# A nanobody against a DUF4160 domain-containing protein

The target was a DUF4160 domain-containing protein from Rhodospirillales: MRNTPQPIGLGPHLTGLPGVIWLRRGGSDEPVVIAVTPSMRPEPNRMTTLMLEPLVMQISGGLYQDEFTKVSSWIMANRDLIDLVWEGEIKTLEEASSRVRKAPAPGWR

The starting nanobody, numbered sequentially like the target, was: EVQLVESGGGLVQAGGSLRLSCAASGFTTSDKLMTWYRQAPGKEREWVAAINPNGDIKYADSVKGRFTISRDNSKNTVYLQMNSLKPEDTAVYYCNVYILVSAFYVKRYWGQGTQVTVSS

Backbone model:
Amino acid sequence: MRNTPQPIGLGPHLTGLPGVIWLRRGGSDEPVVIAVTPSMRPEPNRMTTLMLEPLVMQISGGLYQDEFTKVSSWIMANRDLIDLVWEGEIKTLEEASSRVRKAPAPGWR
Amino acid sequence: EVQLVESGGGLVQAGGSLRLSCAASGFTTSDKLMTWYRQAPGKEREWVAAINPNGDIKYADSVKGRFTISRDNSKNTVYLQMNSLKPEDTAVYYCNVYILVSAFYVKRYWGQGTQVTVSS
Repeated sequence: MRNTPQPIGLGPHLTGLPGVIWLRRGGSDEPVVIAVTPSMRPEPNRMTTLMLEPLVMQISGGLYQDEFTKVSSWIMANRDLIDLVWEGEIKTLEEASSRVRKAPAPGWR
Repeated sequence: EVQLVESGGGLVQAGGSLRLSCAASGFTTSDKLMTWYRQAPGKEREWVAAINPNGDIKYADSVKGRFTISRDNSKNTVYLQMNSLKPEDTAVYYCNVYILVSAFYVKRYWGQGTQVTVSS
């Protein structure tokens, strides 16, 4: 009952994005997902969940296209970190912070 | 209760067409990420197509240009139109929905599947 993993919240100072990226350990048979909020606090009515496999796609559709593009670029730059957290190899904010890469500057392609 | 019921599978010659249906109950398809997967004998289940609440649509490279996912909200049903079928498309096709349990957790539900067999 208490085996639900706690999400790791990566704030703008770590990611270079204007919101919080939430990473967590996945369960068996779950699709790889991350969540994005526009603030430092989880707000479920404002959170967007993104499926990463096989392609990055918004489940709930809460990001504007320019926001989605920036988050997608960040995902591409940090896929290894996301997978390590999902697989349970990285379990703490401290561990994640040492590996996280900031989002590319605007215009990055 | 969440239920997904696939139909429309069958035997077809290569080059032919089929339309699969996924009738949903217990939730509304228009505000969910709806997907099609398939599983060939002896292989892992693989993703085929998805449609999200914004109407964004994605396809696996192997089916792009041949398959079309769509949604009819009045019937709470998702479709997979499959054209130019090849023997390698032979599989059980599953409808799938991702439902947010919370902001951080997603639950996945499957239908029973419908068999598609493409003869050479």

Every structure and binding outcome here came from computation, and nothing was measured.

## CDR3 and the edge of CDR2

The first step, L100->F in the binder's CDR3, left predicted affinity about level with that of the parent, the best design so far. Leucine had rested against target T49, and phenylalanine also reached I59 and S60. The wider contact brought no evident benefit, so leucine stayed.

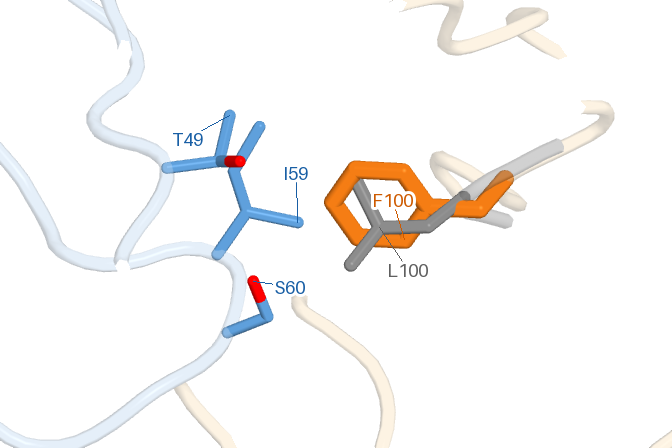
L100->F beside target T49, I59 and S60, with the old side chain gray, the new one orange and target residues blue. Throughout, dashed lines are the polar contacts of just the one model drawn; the text counts only contacts that most of the models share.

The N54->F variant, in CDR2, was also modelled to bind about as tightly as the parent. Asparagine had only grazed target Q58 and G61, whereas the ring lay against Q58 and S60. Binder V106 lost touch with target I59, perhaps offsetting that gain, and the mutation was dropped.

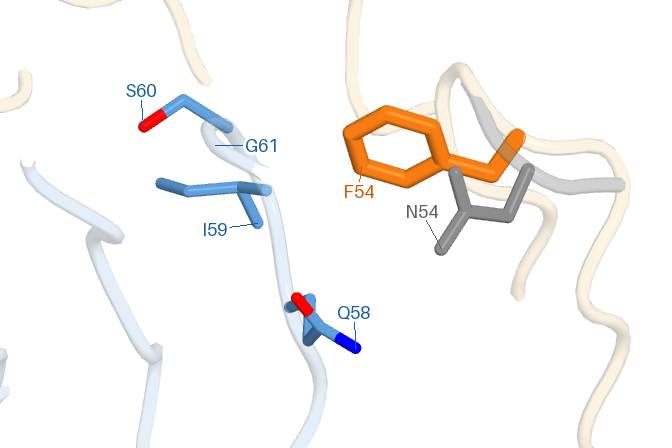
N54->F with target Q58, I59, S60 and G61.

The CDR3 variant Y98->W/Y105->N was expected to bind less avidly than the parent. Tryptophan kept the tyrosine's contacts with target P31 and M51 and added I59. At 105, asparagine gave up both the packing against target R24 and a hydrogen bond to the P5 backbone. Either mutation could have been responsible, and neither was kept.

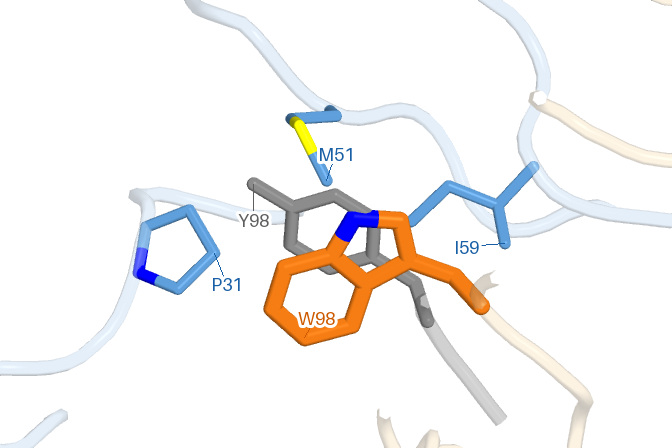
Y98->W with target P31, M51 and I59.

With F104->M in CDR3, the binder was predicted to bind more strongly, and this became the parent. Phenylalanine had sat among target P7, W22, A35 and M47. Methionine let go of M47 but added L23, R24 and I34, keeping the backbone hydrogen bond to R24. A flexible hydrophobic chain probably fitted this pocket more closely than a rigid ring.

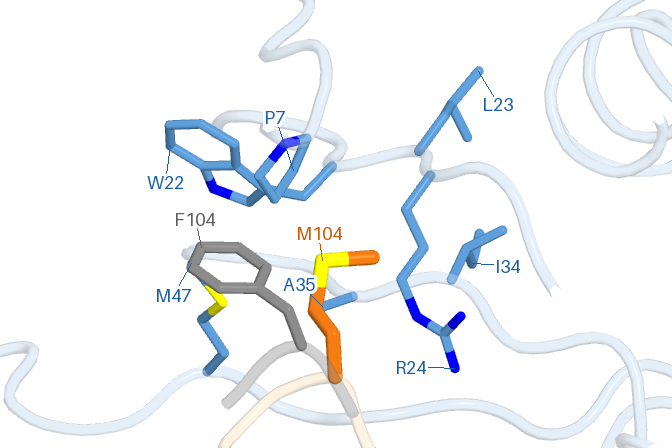
F104->M among target P7, W22, L23, R24, I34, A35 and M47.

## The target's M51, M57 and I59 patch and its surroundings

After L33->Q/N52->Q, the design was computed to bind worse than the parent and was set aside. In CDR1, leucine had spanned target M51, M57 and I59, but glutamine held only M57. In CDR2, Q52 lost the asparagine's hydrogen bond to the target's Q58 backbone, and neighbouring P53 left target I59. A polar amide plausibly suited this greasy patch poorly, though the pair could not be separated.

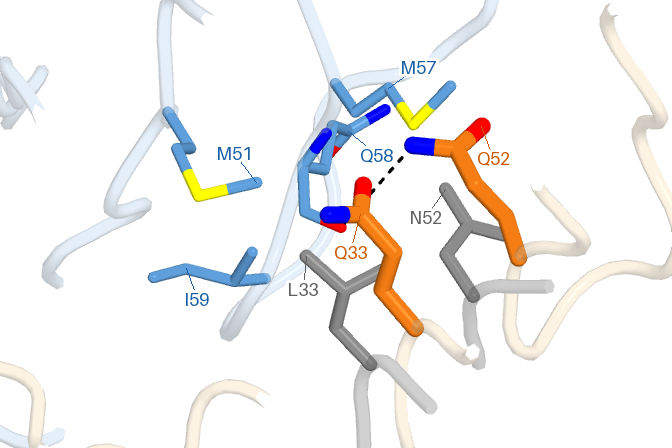
L33->Q/N52->Q with target M51, M57, Q58 and I59.

For L100->T/Y105->S, predicted binding was likewise poorer, so the parent stood. L100 had leaned on target T49 and I59, and Y105 on R24. Both small polar replacements merely brushed those partners, and binder N52 lost its hydrogen bond to target Q58.

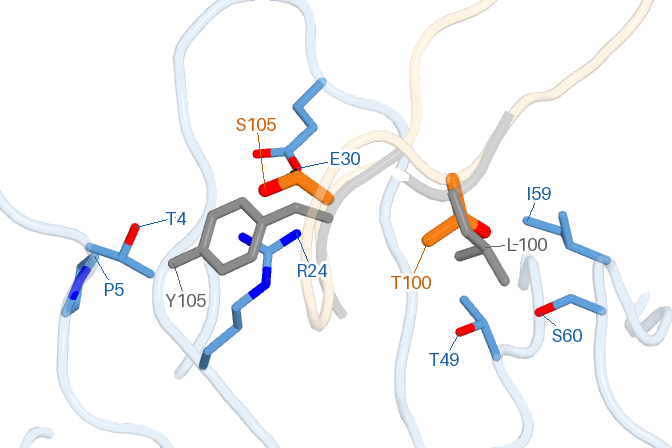
L100->T/Y105->S with target T4, P5, R24, E30, T49, I59 and S60.

Following Y105->A alone, computed affinity was maintained, and the parent was unchanged. Alanine hardly reached target R24, while binder V106 gained contact with target P31 and V33. The tyrosine ring therefore looked dispensable. That cast suspicion on Y98->W and L100->T in the earlier pairs, although alanine need not behave like asparagine or serine.

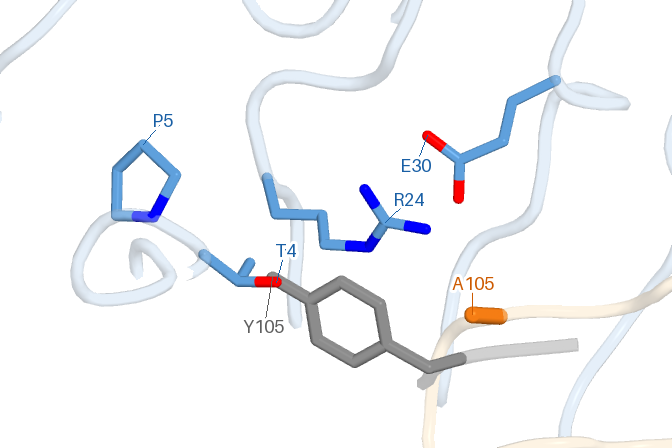
Y105->A with target T4, P5, R24 and E30.

The D56->E/Y98->H variant was predicted to bind less tightly and was discarded. CDR2 position 56 only skimmed target M57 with either acid. The smaller histidine kept target M51 but lost P31. Binder R108 picked up P31 and a hydrogen bond to the target's D29 backbone, apparently without making up the difference.

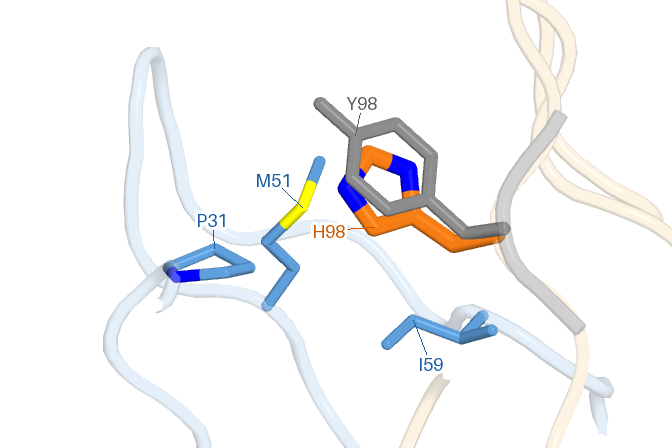
Y98->H with target P31, M51 and I59.

The L33->Q/R108->S variant was expected to bind less avidly, and it too was dropped. Glutamine again left target M51 and I59, this time hydrogen bonding to the E53 backbone. Binder W47 lost target L55, A50 lost M57, and N52 lost its bond to Q58. R108, at the base of CDR3, had scarcely met target D29, so its replacement by a detached serine seemed the less likely cause.

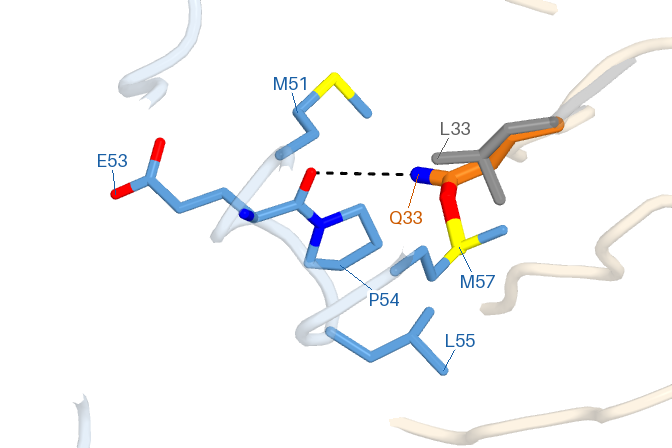
L33->Q with target M51, E53, P54, L55 and M57, the old binder laid onto the new pose.

With A50->W/V106->Y, modelled binding was weaker, and the parent remained. In CDR2, tryptophan extended the alanine's contact with target M57 to M51, P54 and L55. Tyrosine kept the valine's partner, target I59, reached T49 and hydrogen bonded to S60, while binder L100 lost T49. The richer contacts did not explain the result, though crowding was possible.

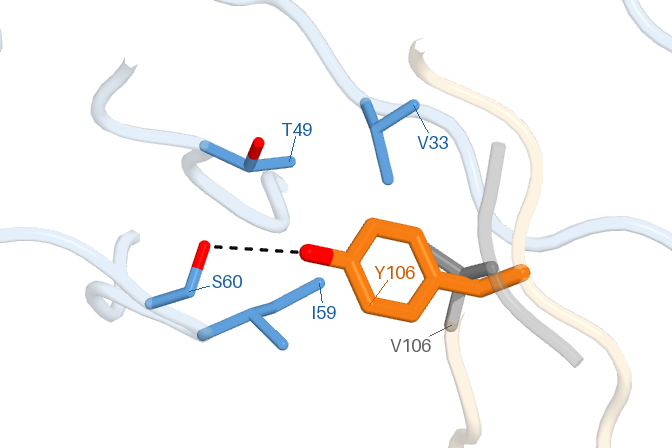
V106->Y with target V33, T49, I59 and S60.

## The base of CDR3 and its neighbours

After Y98->R/R108->E, the binder was predicted to bind better, and both mutations were carried forward. Arginine retained target M51 but not P31, and glutamate had no lasting partner. Elsewhere, binder M104 gained a backbone hydrogen bond to target T49, and V106 reached M51. The rearranged charges may have helped seat the loop, but neither mutation was tested alone.

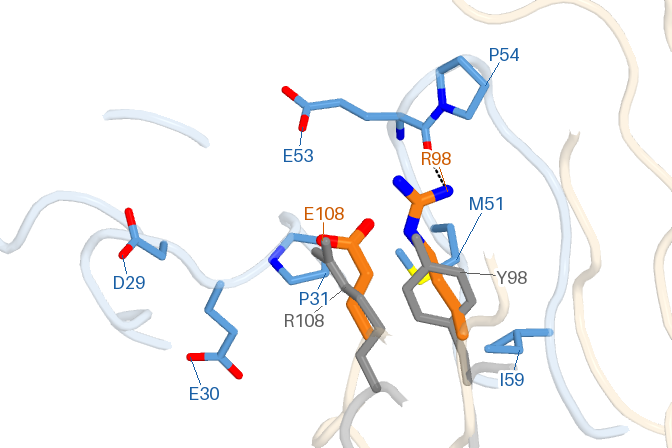
Y98->R/R108->E with target D29, E30, P31, M51, E53, P54 and I59.

For L100->I/Y105->H, expected binding was comparable to the new parent's, and neither mutation was adopted. Isoleucine kept target T49 and added I59, while histidine took the tyrosine's place on R24. Binder M104 gained target P7 but lost its bond to T49, and V106 left M51, in what looked like an even trade.

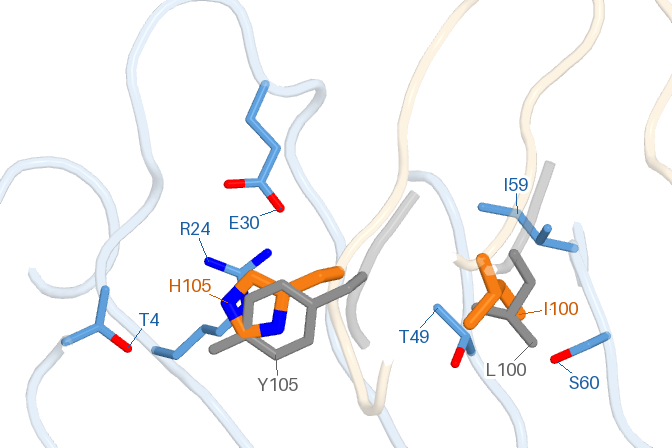
L100->I/Y105->H with target T4, R24, E30, T49, I59 and S60.

Following L33->G/K58->L, predicted affinity fell sharply, and the pair was rejected. Glycine, lacking a side chain, left target M51, M57 and I59 without their leucine partner. In CDR2, lysine had lain across target L55 and M57, but the shorter leucine only grazed M57. Both changes uncovered hydrophobic surface, and the hydrogen bonds to target Q58 and T49 also disappeared.

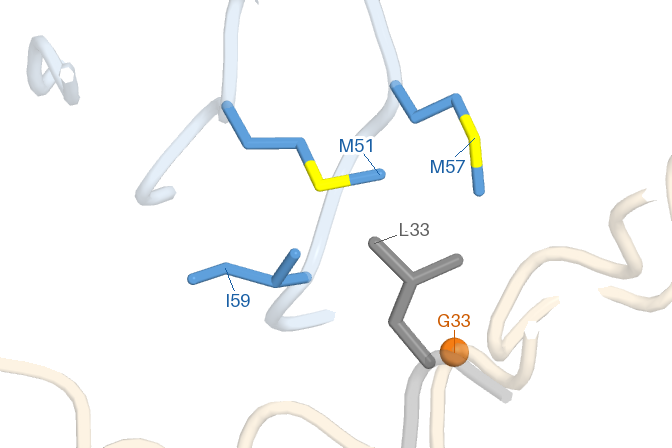
L33->G with target M51, M57 and I59.

## The tip of CDR3 and the residues around it

The M104->D variant was computed to bind far less tightly than the parent. Aspartate kept its contact and backbone hydrogen bond with target R24, but lost W22, L23, I34, A35, M47 and the bond to T49. A short, charged side chain presumably could neither fill this hydrophobic pocket nor shed its water cheaply.

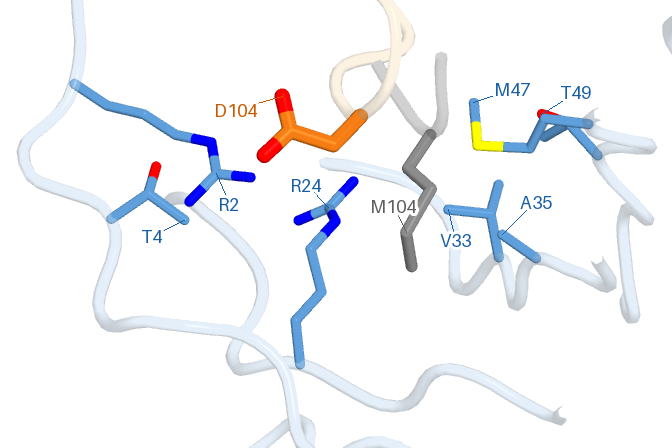
M104->D with target R2, T4, R24, V33, A35, M47 and T49.

The M104->K variant was also expected to bind far less avidly, so methionine stayed. Lysine has comparable reach, yet it retained only the backbone bond to target R24, and binder A103 came off target M47. Since both charges fared badly, the pocket appeared to need a nonpolar occupant, whatever its length.

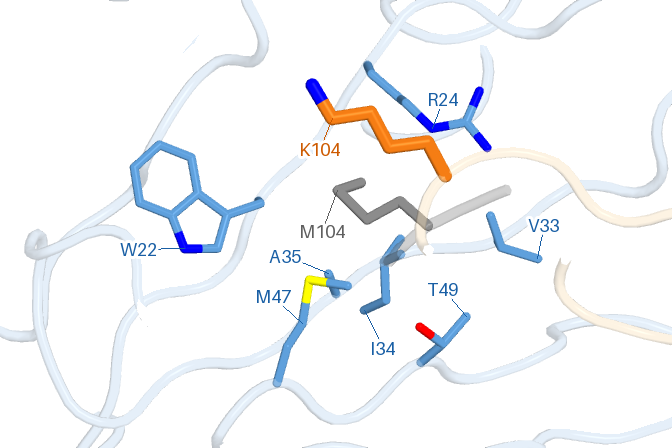
M104->K with target W22, R24, V33, I34, A35, M47 and T49.

With N52->L/A103->P, the design was predicted to bind more strongly and became the parent. Leucine stayed on target M57 without the hydrogen bond to Q58, and proline replaced alanine against M47. Binder M104 regained target P7, and V106 and E108 met P31, although L33 lost M51 and K58 lost M57. Proline may have stiffened the loop, or leucine may have better matched the methionine beside it; their shares were unresolved.

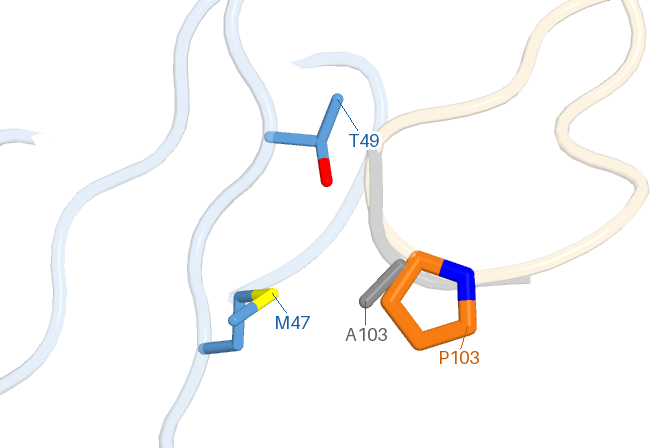
A103->P with target M47 and T49.

After Y105->I, the binder was modelled to bind equally well, and tyrosine was retained. Isoleucine exchanged target R24 for T4, and binder M104 lost its backbone bond to T49. As with alanine and histidine, the position seemed tolerant.

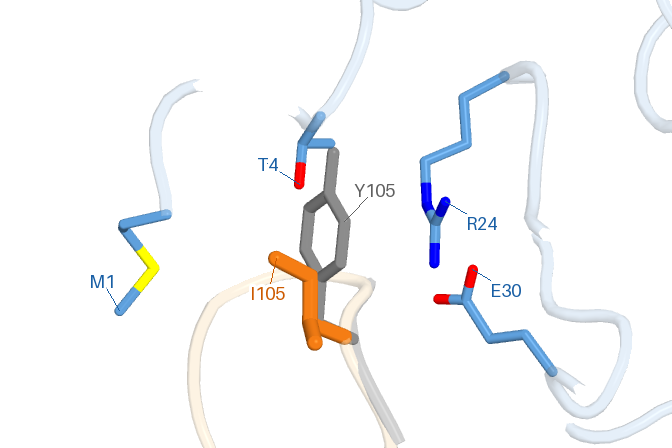
Y105->I with target M1, T4, R24 and E30.

For L33->P/L100->I, predicted binding was poorer, so the parent held. Proline touched target I59 in place of M57, while isoleucine kept T49 and added I59 and S60. Binder M104 also lost target I34, and V106 lost P31. Because I100 had appeared in a neutral pair earlier, proline was the likelier culprit.

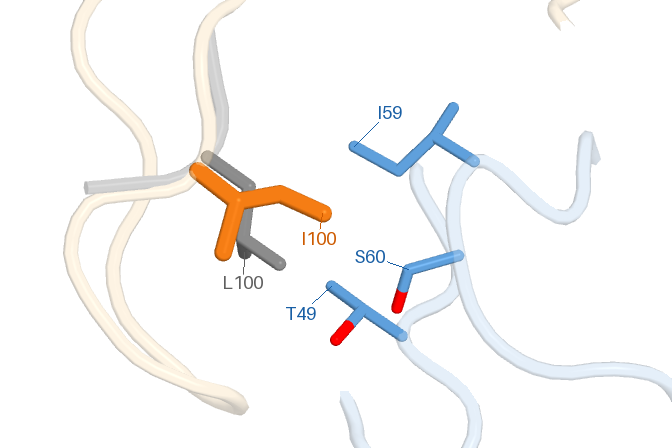
L100->I with target T49, I59 and S60.

Following V106->T, computed affinity decreased, and valine stayed. Valine had nestled among target P31, V33, M51 and I59, all of which threonine only brushed. Binder K58 also lost target L55, and M104 its bond to T49. Threonine has nearly the shape of valine, so placing a hydroxyl among nonpolar neighbours was the probable cost.

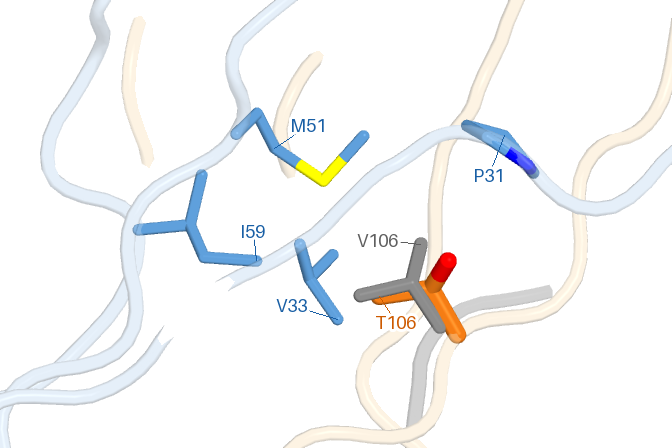
V106->T with target P31, V33, M51 and I59.

## What the target wants from a binder

The best design carried N52->L/Y98->R/A103->P/M104 in place of F104, along with R108->E, and was predicted to bind far better than the starting nanobody. Its sequence was: EVQLVESGGGLVQAGGSLRLSCAASGFTTSDKLMTWYRQAPGKEREWVAAILPNGDIKYADSVKGRFTISRDNSKNTVYLQMNSLKPEDTAVYYCNVRILVSPMYVKEYWGQGTQVTVSS

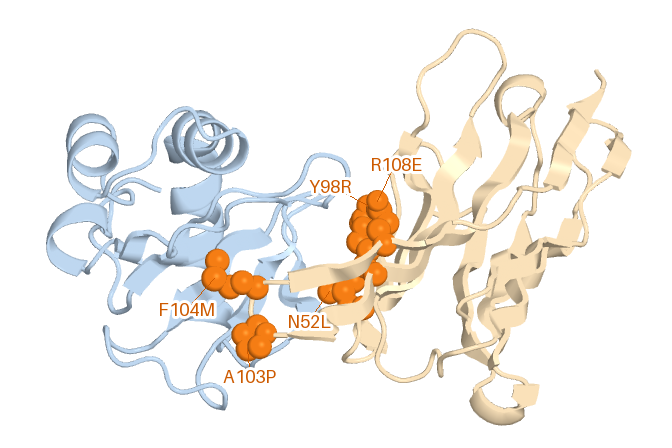
The final complex, with the target pale blue, the binder pale orange and the side chains that differ from the start as orange spheres.

The predictions favored a flexible hydrophobic residue at binder position 104. Methionine filled the pocket formed by target P7, W22, L23, R24, I34 and A35, with backbone hydrogen bonds to R24 and T49. They also favored a compact nonpolar residue at 106, where valine met target P31, V33, M51 and I59.

On the adjoining surface, the preferred arrangement put binder L33 and L52 on target M57, P53 on I59, framework W47 on P54 and L55, and K58 on L55. Every design that replaced L33 fared worse, though each carried a second mutation.

Two pairs were favored as units. One combined L52 with P103, which lay against target M47. The other combined R98, finally resting on target M51 and hydrogen bonding to the E53 backbone, with E108 against P31. Position 100 accepted several sizeable hydrophobic residues beside target T49, and 105 was permissive.

The predictions argued against charge at 104, a polar residue at 106 and, less directly, the loss of leucine at 33. They gave no reward for bulk alone: larger aromatics at 50, 54, 98, 100 and 106 touched more of the target, yet none of those designs improved on its parent.